Q: The target is a NUDIX domain-containing protein from an unclassified Mycoplasma, possibly just one domain of it.

Target sequence: MREYSAGAIIFKKFKKQTKVLLVKQINNVWVFPKGHLEAGETPLEAAYREILEETSLSNVSIDKKHFWETHYNLFNGNHKSVRFYLARTNTTEIPKKQNAELQKLGWFPIKRAMNILTNNETKQFLKEAFKKYNNINKA

Starting minibinder sequence: DDDDYEEEDDEEEKKKKKKKSSSSSSKERMASKMYQLIKALAADGGISKATIEALYKIARKRFGLTEDEFLKLYKLAKKEERR

A model of the two together, with the target as the first chain:
Amino acid sequence: MREYSAGAIIFKKFKKQTKVLLVKQINNVWVFPKGHLEAGETPLEAAYREILEETSLSNVSIDKKHFWETHYNLFNGNHKSVRFYLARTNTTEIPKKQNAELQKLGWFPIKRAMNILTNNETKQFLKEAFKKYNNINKA
Amino acid sequence: DDDDYEEEDDEEEKKKKKKKSSSSSSKERMASKMYQLIKALAADGGISKATIEALYKIARKRFGLTEDEFLKLYKLAKKEERR
């Protein structure tokens, strides 16, 4: 059986610097917002829906052509895939946790996000996404 | 250490009692959020039936929208993206 999750690495420009949205799960791990695909959803559709569901953000631009995936086998024999799209927003919405499975969420400067994230692959995705974000966002 | 971020609105915990007119305004804000999401999805190539159903569940259970209200938002978002 295959499990699929999708989410996004979401950047927002603040006055002094660009920040990324992270969520803190009940297990005390900071990750990008993500969640399971519903049957029949595409990864892109799930990413938009999960961002709304987990963070209450509705005005997010997802770049469907740029994403990072991780793949691994679960102990129960299932395969797990997680896709994170590059995304950005200039919304004035305040992100709010939307379920009891999250402790908190917030916008973090990239340098702090690199320290808070503990998984090396997740850190690599952040670095690559931020580099891509900056290239797209040139004047 | 990491427990003083999104504070600053320290009376929104009064959750329910006196927000009847506020709930009407809140419903409009939630409808706007749903509209923006549907619009973004439609612009990216359309919305599968499965995703429409998932969004409707969110609209009903979390945003307080009726089925008719959701369908109007969906049709409006699709019409706007056809331009």

A: Every structure and effect described here comes from computation, and none is confirmed by experiment.

Q: What is the expected binding outcome of the binder mutations Ile47Val, Ser48Asn and Phe63Tyr together?

A: Probably diminished binding, so the parent stays. In the parent, loop residue Ser48 hydrogen-bonds to the target's Glu45, which Ile47 only grazes, and Phe63 in helix 3 rests against the target's Leu52. The variant cannot be placed reliably. Asparagine may disturb the hydrogen bonds, or tyrosine's hydroxyl may suit leucine poorly, but no single mutation can be blamed.

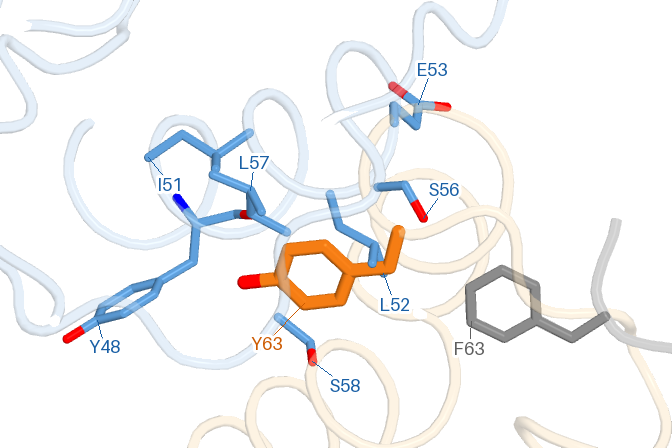
Phe63Tyr is overlaid on the parent's pose near target Leu52, with the old side chain gray, the new one orange and target residues blue. Dashes in these pictures mark polar contacts in a single prediction; the discussion ignores those that don't recur across predictions.

Q: Does predicted binding survive Asp2Leu intact?

A: Yes, intact, and the parent stays. The pose moves, but neither residue at this position in the binder's N-terminal loop holds a steady contact with the target.

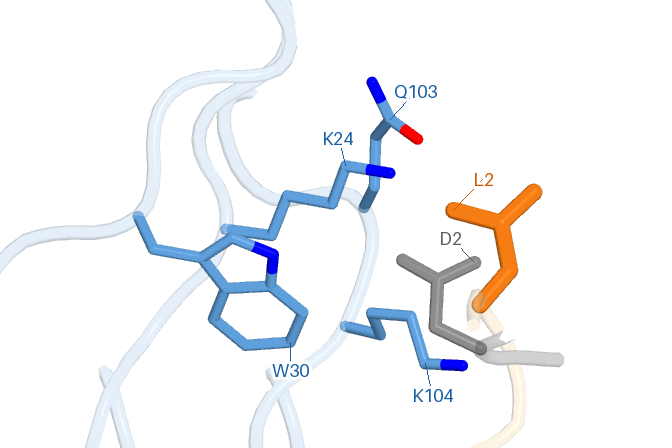
Asp2Leu is shown with target Trp30, Gln103 and Lys104.

Q: Does the variant with Asp3Ala, Asp9Glu and Leu41Val outperform the parent at binding?

A: No, it is predicted to underperform, and has no dependable pose. Neither aspartate has a lasting target contact in the parent, whereas Leu41 in helix 2 lies against the target's Glu45 and Tyr48. A shorter valine might leave a gap there, though the mutations are not separated. The parent stays.

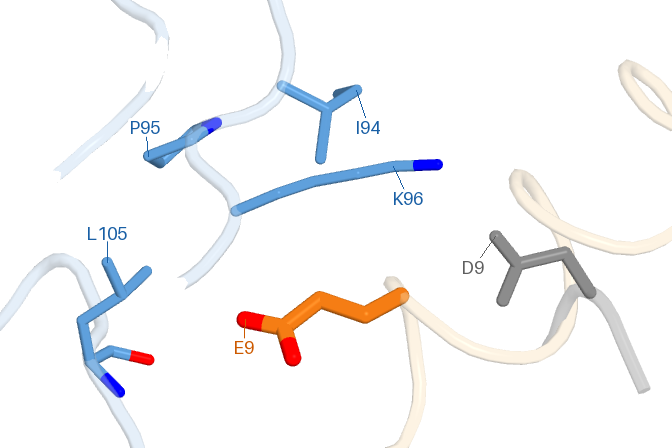
Asp9Glu is overlaid on the parent's pose near target Ile94, Pro95 and Lys96.

Q: What is the expected binding outcome of Asp9Val?

A: Probably unchanged binding, so it is not kept. This helix 1 position has no steady target contact either way. The pose shifts and the binder's Asp44 settles against the target's Tyr48, without evident benefit.

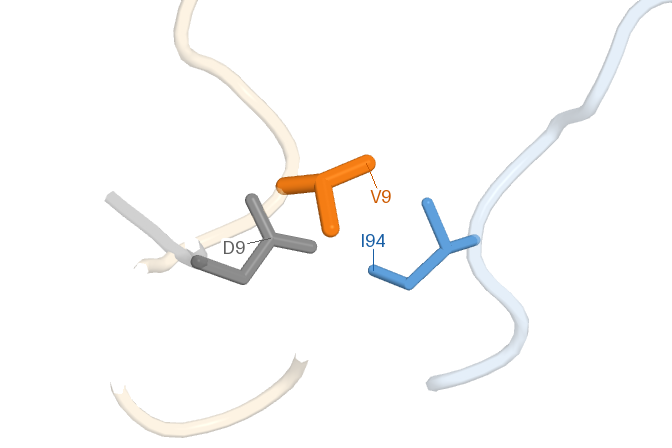
Asp9Val is shown in the variant's pose with target Ile94.

Q: Does binding survive Lys33Arg intact?

A: No, it is predicted to weaken, and the parent stays. Lys33 in helix 2 does three jobs on the target: it hydrogen-bonds to the Ser56 backbone, lies along Ser58 and forms a salt bridge with Glu93. With arginine, the placement becomes uncertain. The charge is the same, so the site may depend on lysine's reach and compact tip.

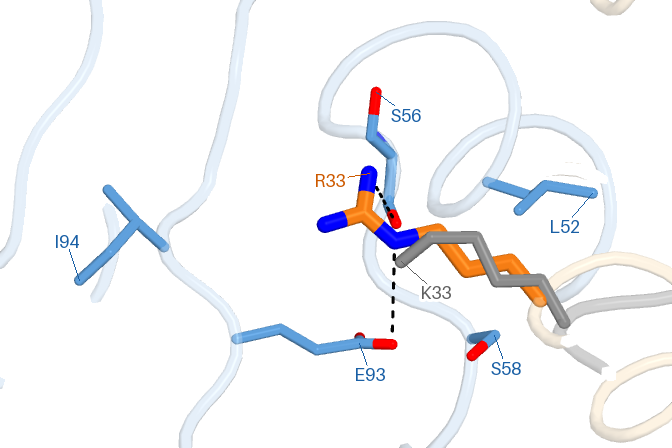
Lys33Arg is shown with target Ser56, Ser58 and Glu93.

Q: Does the Glu6Asp variant outperform the parent at binding?

A: No, they are predicted to perform alike, and the parent stays. Glu6, in the N-terminal loop, has no steady partner, while aspartate forms a salt bridge with the target's Lys19. However, the pose shifts and the binder's Thr51 loses its hydrogen bond to the target's Glu41, perhaps offsetting the gain.

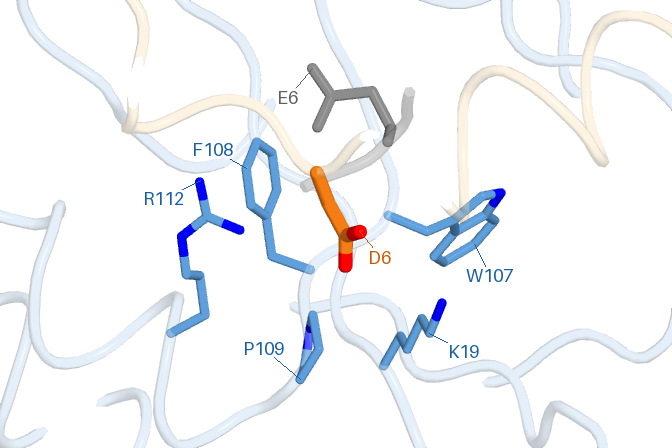
Glu6Asp is shown in the variant's pose with target Lys19, Phe108 and Arg112.

Q: What is the expected binding outcome of Ile58Val?

A: Probably improved binding, and this becomes the parent. Both residues sit in helix 3 against the target's Arg49 and Glu53, but valine is one carbon smaller and the binder resettles. Its Met34 meets target Leu52, its Ala54 meets target Glu38, and its Asp44 forms a salt bridge with target Lys64. Hydrogen bonds from binder Thr51 to target Glu41 and from binder Arg62 to the target's Glu53 backbone disappear. The trim plausibly allows a better overall fit.

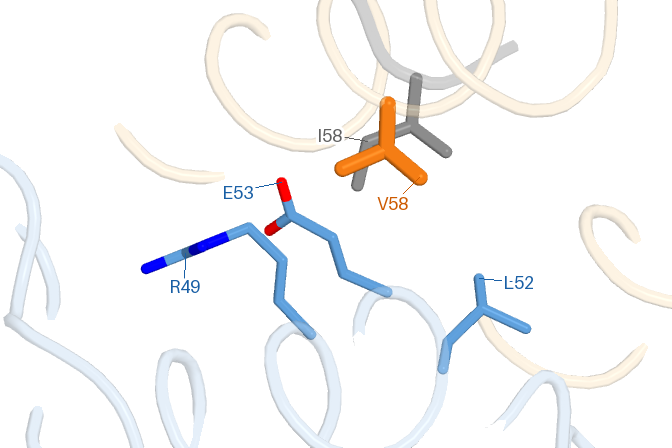
Ile58Val is shown with target Arg49, Leu52 and Glu53.

Q: Does predicted binding survive Asp3Tyr intact?

A: Yes, intact, though the mutation is not kept. Asp3 has no steady contact, and in a shifted pose tyrosine merely brushes the target's Phe108, apparently too lightly to matter.

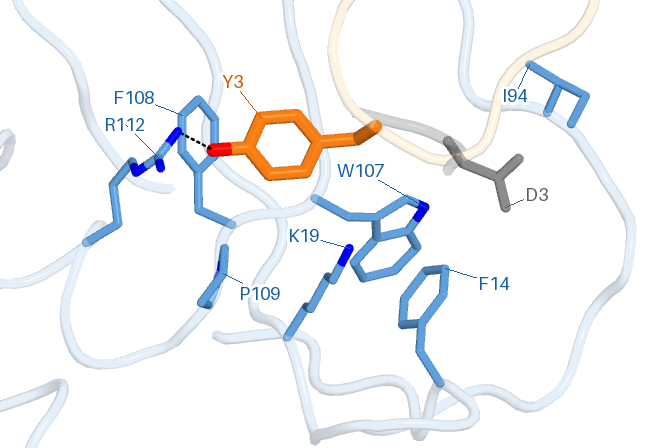
Asp3Tyr is shown with target Phe108, Pro109 and Arg112.

Q: Does the Thr51Tyr variant outperform the parent at binding?

A: No, it is predicted to underperform by a wide margin, and is dropped. Thr51 in helix 3 both nestles against the target's Glu45 and hydrogen-bonds to it. The variant has no reliable pose. Tyrosine keeps a hydroxyl, but carries it at the end of a bulky ring, probably too far out for this close approach.

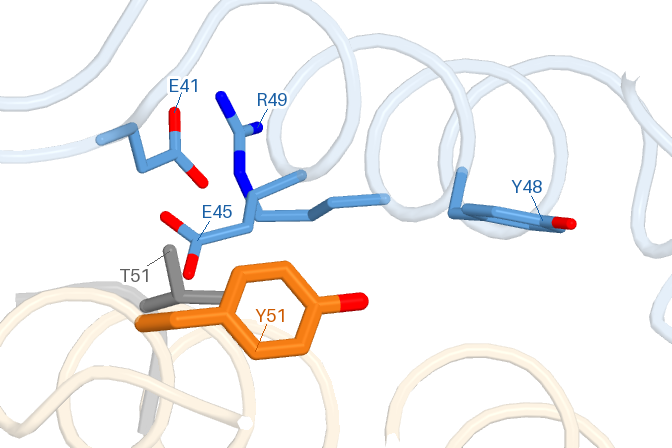
Thr51Tyr is shown with target Glu41, Glu45, Tyr48 and Arg49.

Q: What is the expected binding outcome of Val58Ala?

A: Probably greatly diminished binding, so valine stays. Val58 fits against the target's Arg49 and Glu53, and with alanine the binder cannot be placed with confidence. The position seems to have a preferred size: isoleucine is a little too large, while alanine offers too little surface.

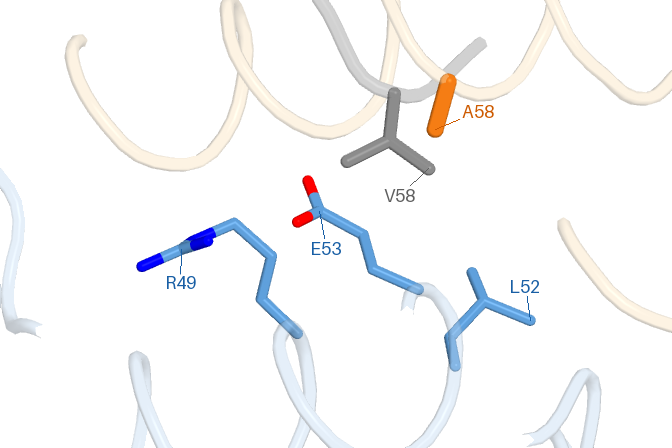
Val58Ala is shown with target Arg49, Leu52 and Glu53.

Q: Does binding survive Leu37Val intact?

A: Yes, and it is predicted to improve greatly, making this the parent. Leu37 in helix 2 touches the target's Tyr48 and Leu52. Valine keeps Leu52 and trades Tyr48 for the target's Ser58, which the binder's Gln36 also reaches as the pose shifts. The shorter hydrophobic side chain may let helix 2 sit more snugly.

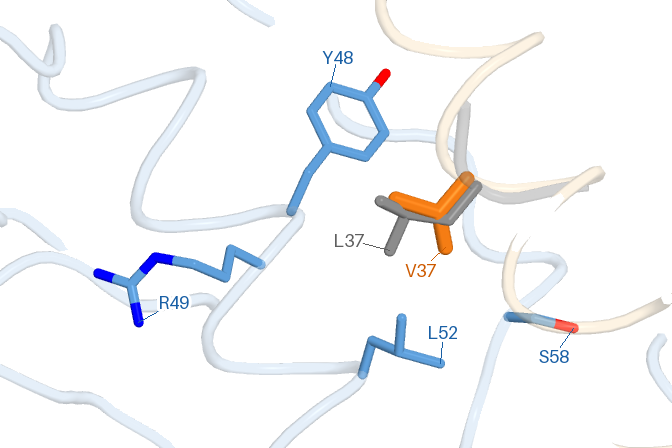
Leu37Val is shown with target Tyr48, Leu52 and Ser58.

Q: Does the Asp3Asn variant outperform the parent at binding?

A: No, they are predicted to perform alike, and the parent stays. Removing the charge leaves this loop position still without a steady partner. The binder's Glu13 gains a contact with the target's Lys96, to no clear effect.

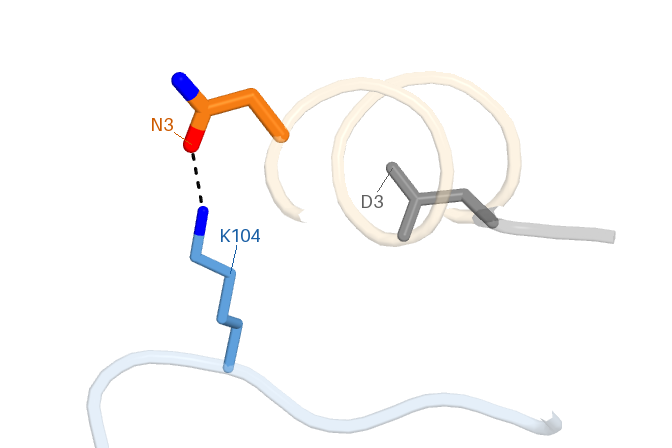
Asp3Asn is shown in the variant's pose with target Lys104.

Q: What is the expected binding outcome of Lys33Thr, Thr51Ser and Leu55Glu together?

A: Probably greatly diminished binding, so none is kept. The variant has no trustworthy pose. Threonine is uncharged and likely too short for Lys33's links to target Ser56 and Glu93. Serine lacks a methyl group that may help Thr51 fit against target Glu45. Glutamate puts a charge where Leu55, in helix 3, offers a nonpolar surface to target Arg49. Any of these could contribute.

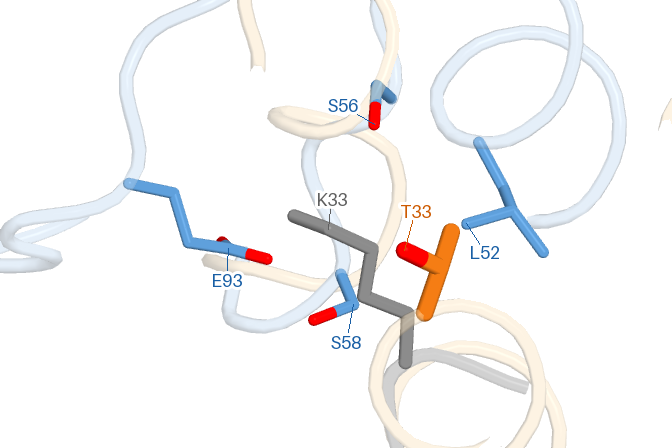
Lys33Thr is overlaid on the parent's pose near target Ser56, Ser58 and Glu93.

Q: Does binding survive Asp44His intact?

A: Yes, and it is predicted to improve, so this becomes the parent. In the preceding design, Asp44 in helix 2 only hydrogen-bonds to the target's Tyr48. Histidine retains that bond and, in an adjusted pose, lays its ring against the target's Leu44, Tyr48 and Lys64. Adding contact surface while keeping the polar link likely explains the gain.

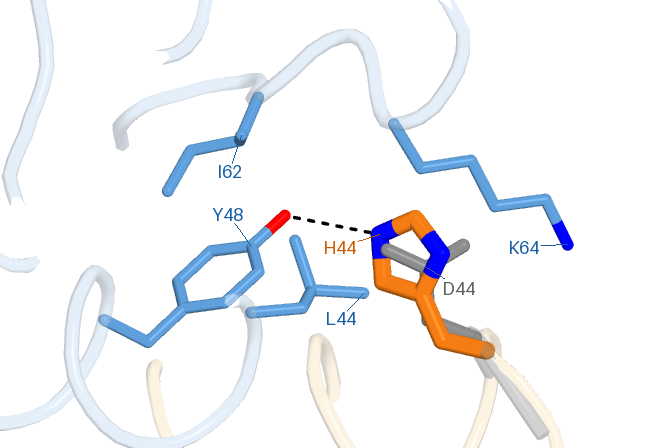
Asp44His is shown with target Leu44, Tyr48, Ile62 and Lys64.

Q: Does the variant with Asp4Thr, Lys19Arg and Ala42Leu outperform the parent at binding?

A: Yes, it is predicted to outperform, and all three carry forward. Loop residue Asp4 only skims the target's Arg112, and threonine loses that touch, while the binder's neighboring Asp3 gains a salt bridge with Arg112. Binder positions 19 in helix 1 and 42 in helix 2 have no steady target contact before or after. The bridge may help, but the contacts do not reveal which mutation matters.

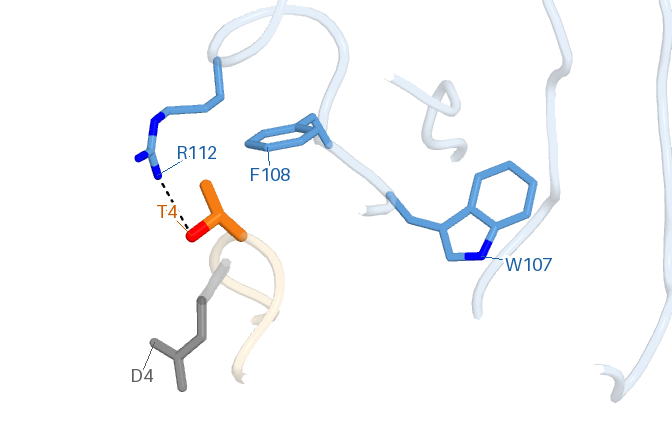
Asp4Thr is shown with target Trp107, Phe108 and Arg112.

Q: What is the expected binding outcome of Leu41Met?

A: Probably diminished binding, so leucine stays. Methionine keeps Leu41's contacts with the target's Glu45 and Tyr48 and also reaches its Arg49, so the contacts alone do not explain the decline. Leucine's branched shape may simply fit better than a longer, more flexible chain.

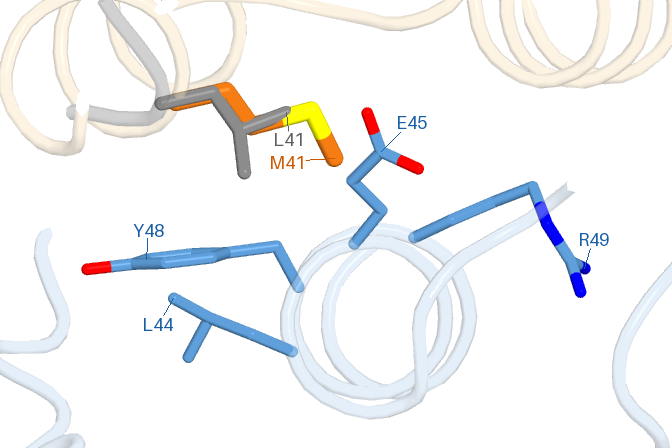
Leu41Met is shown with target Leu44, Glu45, Tyr48 and Arg49.

Q: Does predicted binding survive Tyr5Val intact?

A: Yes, intact, and the parent stays. Tyr5 in the N-terminal loop leans on the target's Lys104. Valine gives up that contact and the pose shifts, suggesting that the contact contributes little.

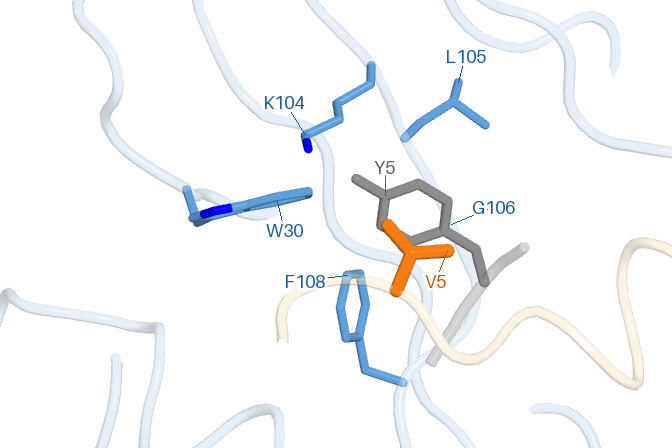
Tyr5Val is shown with target Trp30, Lys104 and Phe108.

Q: Which design comes out best overall?

A: The one carrying Asp4Thr, Lys19Arg, Leu37Val, Ala42Leu, Asp44His and Ile58Val. It is predicted to bind far better than the starting design, and its interface is modelled with confidence.

Final sequence: DDDTYEEEDDEEEKKKKKRKSSSSSSKERMASKMYQVIKALLAHGGISKATIEALYKVARKRFGLTEDEFLKLYKLAKKEERR

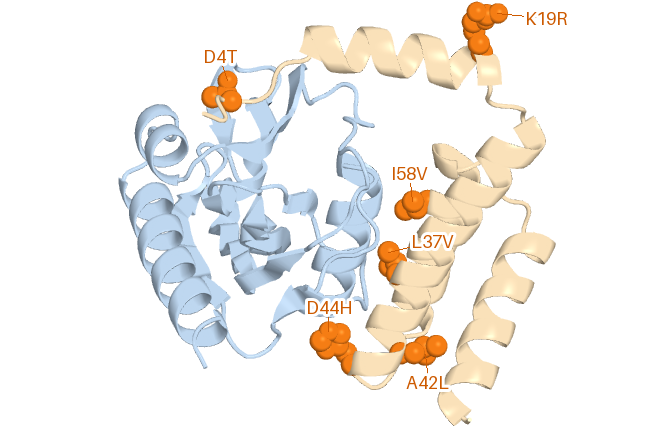
The final complex has the target in pale blue, the binder in pale orange and side chains that differ from the start as orange spheres.

Q: What does this target want from a binder?

A: The predictions favor binder helices 2 and 3 fitted closely against the target's helical surface from Leu44 to Glu53. Modest hydrophobic side chains suit the center: Val37 against target Leu52 and Ser58, Leu41 against target Glu45 and Tyr48, and Val58 against target Arg49 and Glu53. The binder's Met34 and Phe63 also cover target Leu52, and its Leu55 covers target Arg49, though no step tests these individually.

Around that center, the predictions favor precisely sized polar groups. Lys33 reaches the target's Ser56 backbone and Glu93, Ser48 and Thr51 hydrogen-bond to target Glu45, and His44 gives target Tyr48 both a ring surface and a hydrogen bond.

They disfavor arginine at binder position 33, methionine at 41, tyrosine at 51 and alanine at 58. Single mutations near the binder's N-terminus leave predicted binding about the same, even when they add a salt bridge, so fit at the center appears to matter more than extra contacts at the edge.